Designing a minibinder for a TY-Chap domain protein

The target is a TY-Chap central domain-containing protein from Nocardioides.

Target sequence: MVDAYVERLLEEFTGNESVKKDDQGGYPFRFGNSGYTVRVVGTDERPAVRVWSVAVHDVDQTPELLGSLNEINQRLLHARVYWAEKAVVFEDAVAGLALNKGTLESSLTDVAEASNFFGPQLKEKFGGSLTFEDEPAADQPGAAADPTAEPAAGDGLYL

Starting binder: SDEFDFESSDIYEDYEAFRAVSKKIRKALMKKKKFSAAEALNYAVTFARKLRKASKEDQKAFVEAVKNGDTKKVIELIKKILQ

Predicted structure:
Amino acid sequence: MVDAYVERLLEEFTGNESVKKDDQGGYPFRFGNSGYTVRVVGTDERPAVRVWSVAVHDVDQTPELLGSLNEINQRLLHARVYWAEKAVVFEDAVAGLALNKGTLESSLTDVAEASNFFGPQLKEKFGGSLTFEDEPAADQPGAAADPTAEPAAGDGLYL
Amino acid sequence: SDEFDFESSDIYEDYEAFRAVSKKIRKALMKKKKFSAAEALNYAVTFARKLRKASKEDQKAFVEAVKNGDTKKVIELIKKILQ
């Protein structure tokens, strides 16, 4: 029941006719340098939606890293960051009773903005790697498989 | 270095300015109906990442322009940074 609702919300979020789970039962995304997963968790009676991103891979836990994560956590309103299994993870969750288009999109947006703002800085200071080190714009536009790319000669953004 | 200082008292304010700009960019892209919310988010955070690698002068100018609502300066800096 909640899986089908999440799937419809994600179809609206992406503008796609369908979205597909990966082998682990989550819905994967890419925003910037990080991968993101949306997954339904909990029980049938108390479901929730977990959104997370591994912002930095293969980084050691040190007192200096943990101090930085603690300071970041004091500045975040909804998302949170932690070290686990040699990775820095940004995460948020939405209770099933609070789940709607707005709360799911806000949760994804909060995690995406935090991981993209802090992740590269943490990597530069503490080591490790980003999920996506290649940059479409670093060498040329459109080098990566970017679902937001418009074939119409780069006139997709006017401010 | 010219990297972001995690111990600075400015970390929260700089992040909030980033979020405000991200929101403005996402809304503009979705208003044109060329972009889904997911596509708009991807573009917004990709720009924000490039901004973090820009000079400290450009970073400060961008934050100031957003805080002042100076849309013309924001667009000018976006073009410079994406270059």

All structures here, and all verdicts on whether a mutation strengthens, weakens or preserves binding, come from computation rather than measurement.

What does Glu39Gln do to the starting design, our first baseline? Glu39, in the binder's second helix, has no steady contact with the target.

Result: The mutation is predicted to be harmless, but brings no gain and is not kept. Gln39 meets target Pro151 and the binder shifts, apparently to little effect.

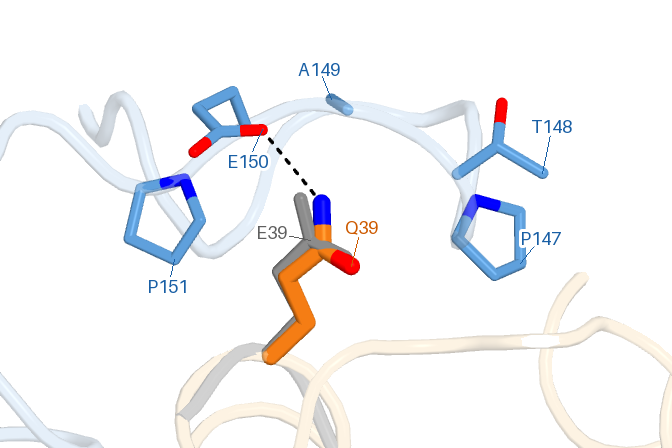
Glu39Gln near target Pro147 to Pro151, with the old side chain gray, the new one orange and target residues blue. Each close-up shows one of several predicted models, with close polar atoms joined by dashes; a bond that most other predictions lack is treated as absent in the text.

How does Ala38Ser fare? In the binder's second helix, Ala38 rests against target Phe13 and Thr14 and shares a backbone hydrogen bond with Phe13.

Result: The variant ranks about level, and the baseline stays. Serine preserves these contacts, probably because it is nearly as small as alanine, although binder Ser36 and Arg49 each lose a hydrogen bond.

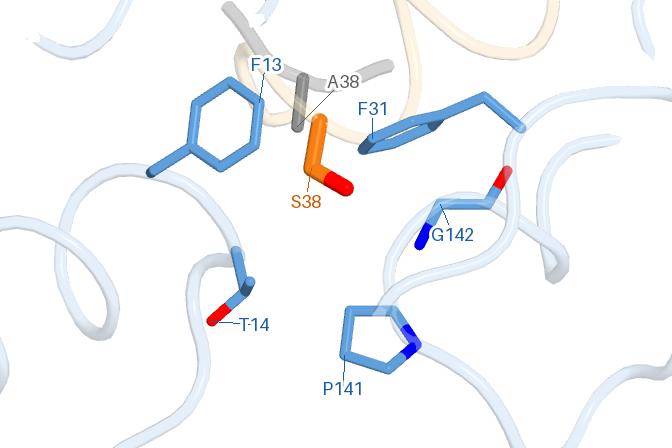
Ala38Ser beside target Phe13, Thr14 and Phe31.

What about Leu41His/Asn42Ser, further along that helix? Leu41 sits against target Phe31, Thr109 and Ala112, while binder Asn42 touches Phe31 and hydrogen-bonds to the backbone of target Gly32.

Result: The pair is predicted to impair binding and is dropped. His41 trades target Phe31 for Phe13, and Ser42 loses the hydrogen bond. A polar ring may suit this greasy patch poorly, but either mutation could be responsible.

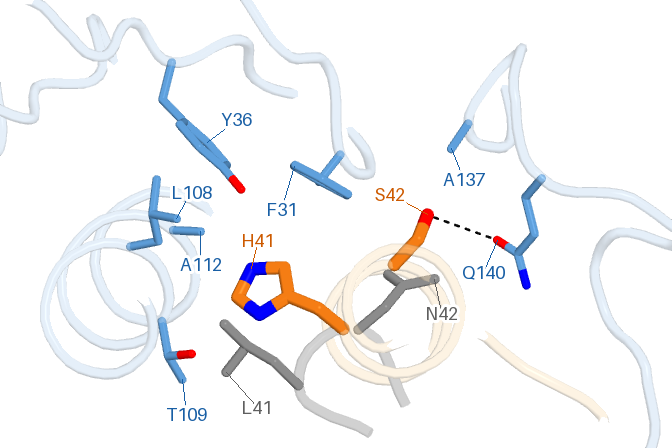
Leu41His/Asn42Ser with target Phe31, Thr109 and Ala112.

What happens with Ala38Ile? It replaces the binder's small methyl group beside target Phe13 and Thr14 with a branched hydrocarbon.

Result: This is computed to be unfavorable, so alanine stays. Ile38 keeps the old contacts and adds target Phe31, but its bulk may crowd the closely paired backbones. Binder Ser36 loses its hydrogen bond to target Thr14, though that also happened harmlessly with Ala38Ser.

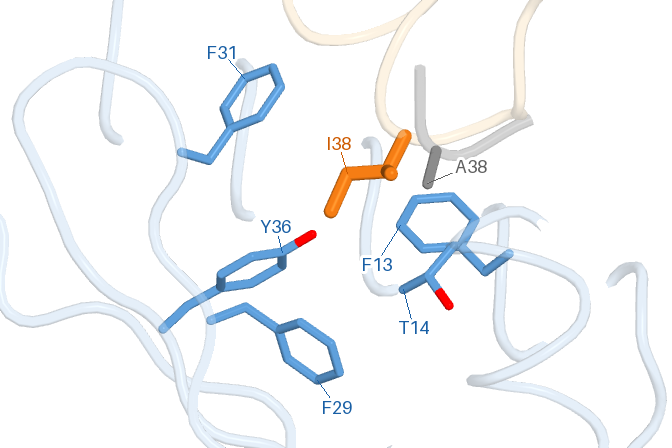
Ala38Ile among target Phe13, Thr14 and Phe31.

How does Val45Ile/Lys50Gly compare? Both sit in the binder's second helix, where Val45 touches target Phe31, Ala112, Glu113 and Asn116, and Lys50 has no lasting partner.

Result: Predicted binding is essentially unchanged, and neither mutation is kept. Ile45 retains only target Ala112 and Asn116, and binder Tyr15 and Arg49 lose some interactions. The contacts do not explain why this costs nothing.

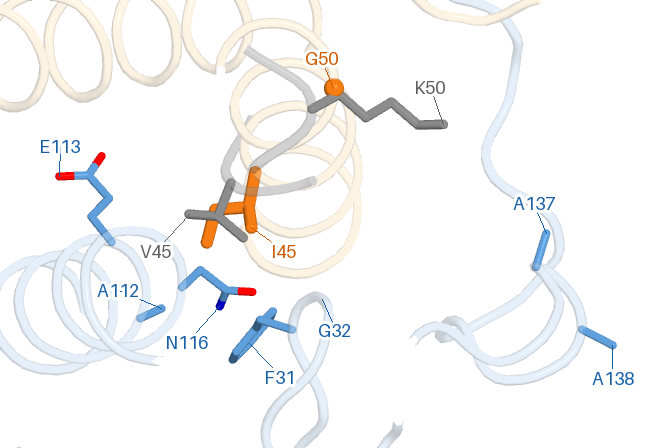
Val45Ile/Lys50Gly with target Phe31, Ala112, Glu113 and Asn116.

What follows from Glu3Pro/Ser22Lys? Glu3, in the binder's opening loop, has no steady target contact, while Ser22, in its first helix, hydrogen-bonds to target Glu113.

Result: The variant ranks lower and is set aside. Pro3 reaches target Gln121, and Lys22 lies against Glu113 without the hydrogen bond. A short hydroxyl may fit there better than a long, positive side chain, though the proline could also be the cause.

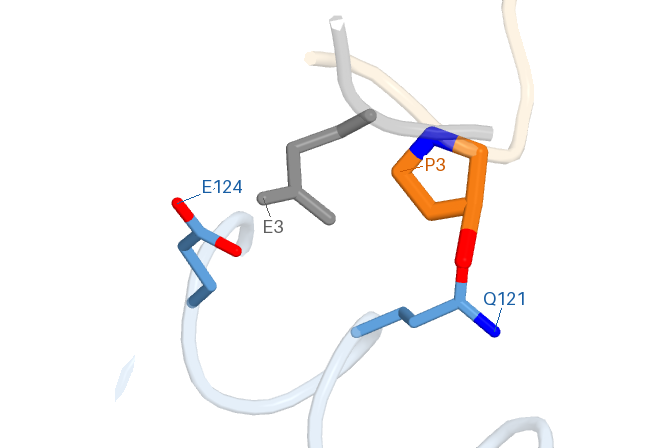
Glu3Pro near target Gln121 and Glu124.

What is the effect of Arg52Ser? Late in the binder's second helix, Arg52 leans on target Phe117 and Gln121 and hydrogen-bonds to the latter.

Result: The mutation is predicted to improve binding and joins the baseline. In this model Ser52 makes no steady target contact, and the binder repositions. Removing a long, charged side chain may let it settle more comfortably near Phe117, but the contacts alone do not establish that.

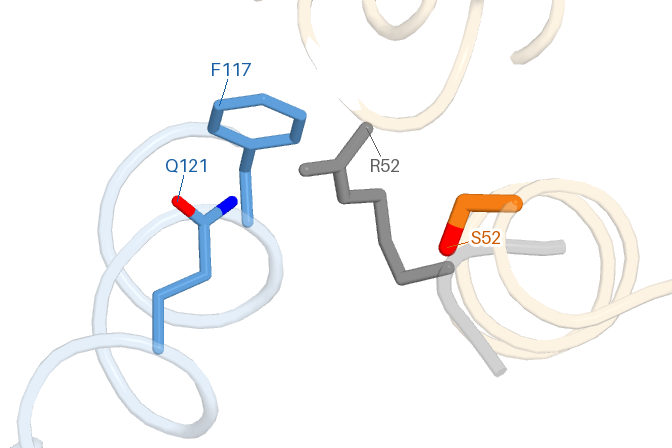
Arg52Ser beside target Phe117 and Gln121.

How does the new baseline respond to Thr46Asn? Thr46, in the binder's second helix, only grazes target Gly32.

Result: The change is predicted to be harmful, and threonine stays. Asn46 brushes target Gly32 and Pro136, while the binder shifts and rearranges some first-helix contacts. No clear local cause emerges.

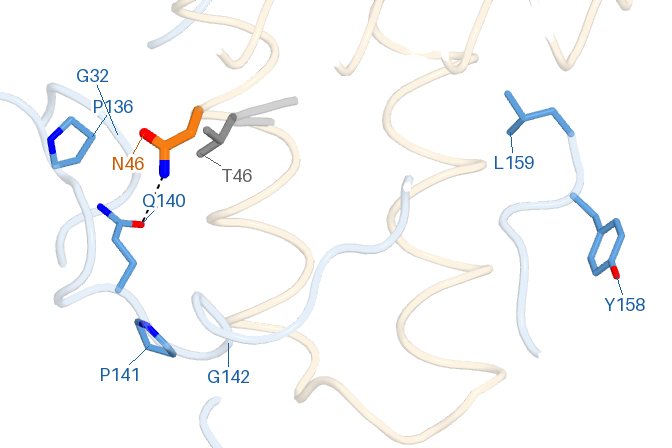
Thr46Asn near target Gly32 and Pro136.

What does Lys23Gln/Leu41Phe do? Binder Lys23, in the first helix, hardly reaches target Glu113, whereas binder Leu41 occupies the patch formed by target Phe31, Thr109 and Ala112.

Result: The variant ranks far lower and is discarded. Gln23 remains marginal, while Phe41 gains target Phe13 and loses Ala112 as the binder moves. The rigid ring may fit poorly. Both variants that replace Leu41 suffer, suggesting that its shape matters, although neither changes it alone.

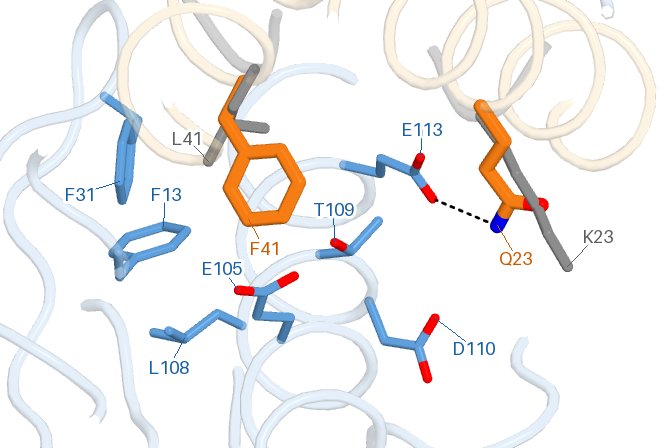
Lys23Gln/Leu41Phe with target Phe13, Phe31, Thr109 and Glu113, the old binder overlaid on the new pose.

And Asn42Arg? The binder's asparagine touches target Phe31 and hydrogen-bonds to the backbone of neighboring Gly32.

Result: The swap is computed to be neutral and is not adopted. Arg42 still touches Phe31 and bonds to the backbone of target Arg30 instead, so one hydrogen bond plausibly stands in for the other.

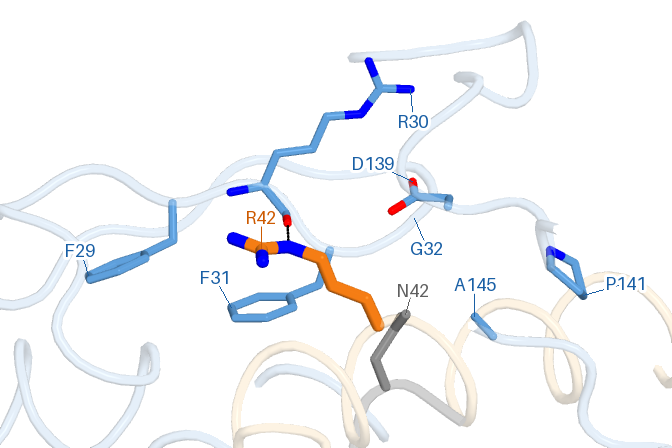
Asn42Arg beside target Arg30, Phe31 and Gly32.

What happens with Thr46Trp? This puts a large aromatic group where the binder's threonine skims target Gly32.

Result: It ranks alongside the baseline, which stands. Trp46 hydrogen-bonds to target Glu135 and lies against Pro136, with no net benefit. Since tryptophan is tolerated, simple crowding is unlikely to explain the earlier asparagine result.

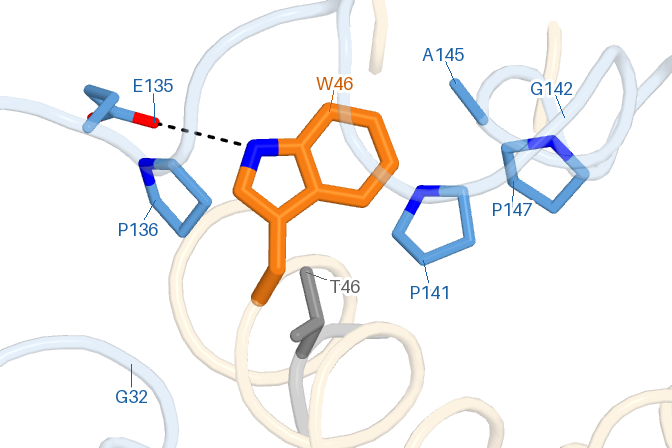
Thr46Trp with target Gly32, Glu135 and Pro136.

How does Tyr15Ser/Gln83Trp fare? Tyr15, in the binder's first helix, contacts target Leu76, Glu113, Ala114, Phe117 and Phe118 and hydrogen-bonds to the Ala114 backbone. Gln83, at the binder's tail, has no steady partner.

Result: The pair is predicted to impair binding severely and is rejected. Ser15 only brushes target Arg75, Trp83 finds no lasting contact, and binder Arg19 loses its salt bridge to target Glu113. Emptying a largely hydrophobic pocket is the likeliest cause, though Tyr15Ser is not tested separately.

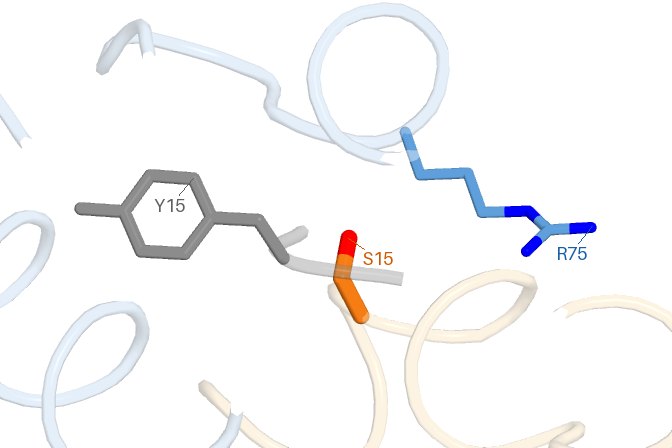
Tyr15Ser near target Arg75, the old binder overlaid on the new pose.

What about Asp14His/Ile78Met? Asp14, in the binder's first helix, makes glancing contact with target Phe117, and Ile78, in its fourth helix, does the same with target Leu157.

Result: The pair is computed to be strongly favorable, and both mutations enter the baseline. His14 rests against Phe117, while Met78 just reaches target Leu159. The binder shifts, bringing its Phe4 onto target Gln121 and its Phe6 onto target Ser68 and Ile72. Removing a negative charge beside an aromatic ring may help, but the credit cannot be divided between the mutations.

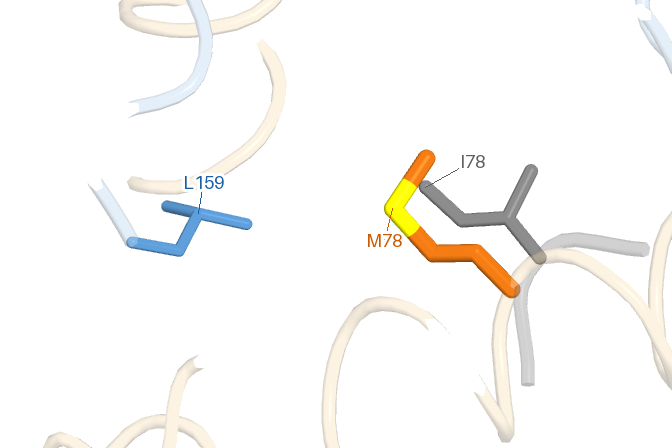
Ile78Met near target Leu159, the old binder overlaid on the new pose.

What does His14Val do? It exchanges the binder's polar ring, now lying against target Phe117, for a small branched side chain.

Result: The variant ranks higher and becomes the baseline. Val14 keeps the contact, and binder Phe4 gains target Phe117 and Phe118, although binder Phe18 and Ile11, respectively, lose touch with those rings. A compact, nonpolar residue probably suits this aromatic surface and may leave room for Phe4.

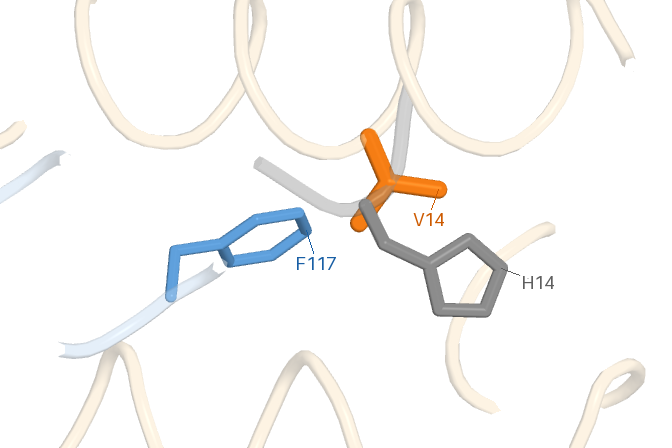
His14Val against target Phe117.

How does Lys33Phe compare? Lys33, at the end of the binder's first helix, scarcely meets target Ala153.

Result: Predicted binding holds steady, and lysine stays. Phe33 lies along target Ala145, Asp146 and Pro147, in a stretch near the chain's end that may be too flexible to reward extra contact.

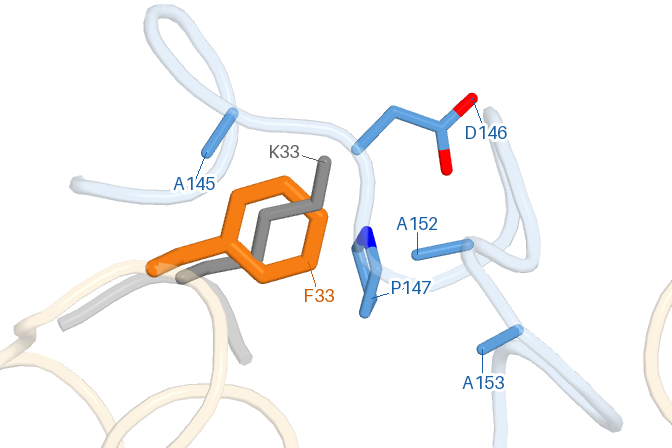
Lys33Phe with target Ala145, Asp146, Pro147 and Ala153.

What is the effect of Tyr43Val? Tyr43, in the binder's second helix, rests on target Pro147.

Result: The mutation is predicted to be harmless, but offers no advantage and is left out. Val43 also reaches Pro147, suggesting that this contact needs no aromatic ring.

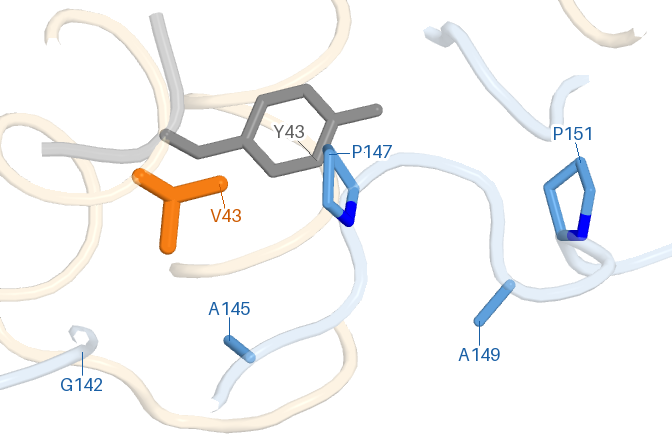
Tyr43Val near target Ala145, Pro147 and Ala149.

The best design of the series carries Asp14Val/Arg52Ser/Ile78Met. It ranks far higher than the start, and its interface is predicted with confidence.

Its sequence: SDEFDFESSDIYEVYEAFRAVSKKIRKALMKKKKFSAAEALNYAVTFARKLSKASKEDQKAFVEAVKNGDTKKVIELMKKILQ

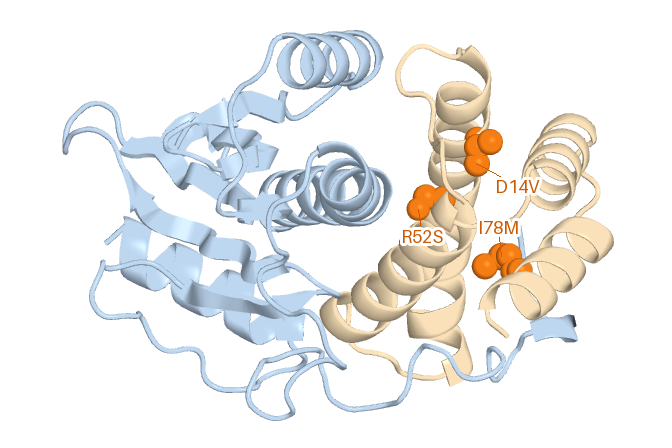
The whole complex, with the target pale blue, the binder pale orange and the side chains of Asp14Val/Arg52Ser/Ile78Met as orange spheres.

The predictions favor a binder that covers the target's hydrophobic patches with side chains of suitable size. Around target Leu76, Phe117 and Phe118, that means a large aromatic at binder position 15 and a compact nonpolar residue at 14, with binder Phe4 and Phe6 close by. Serine is preferred to arginine at 52, and in the best design's model it touches target Phe117 and hydrogen-bonds to its backbone. Around target Phe13, Phe31 and Ala112, the favored choices are leucine at binder position 41 and a small residue at 38, while 42 and 45 allow some variation. Between the patches, binder Arg19, Ser22 and Arg26 meet target Glu113 with salt bridges and a hydrogen bond.

The models argue against isoleucine at binder position 38 and asparagine at 46. On the less direct evidence of paired mutations, they also disfavor shrinking Tyr15, putting a ring at 41 or placing lysine at 22. Added contacts with the target's proline-rich tail, from binder positions 33, 39 or 46, bring no predicted gain.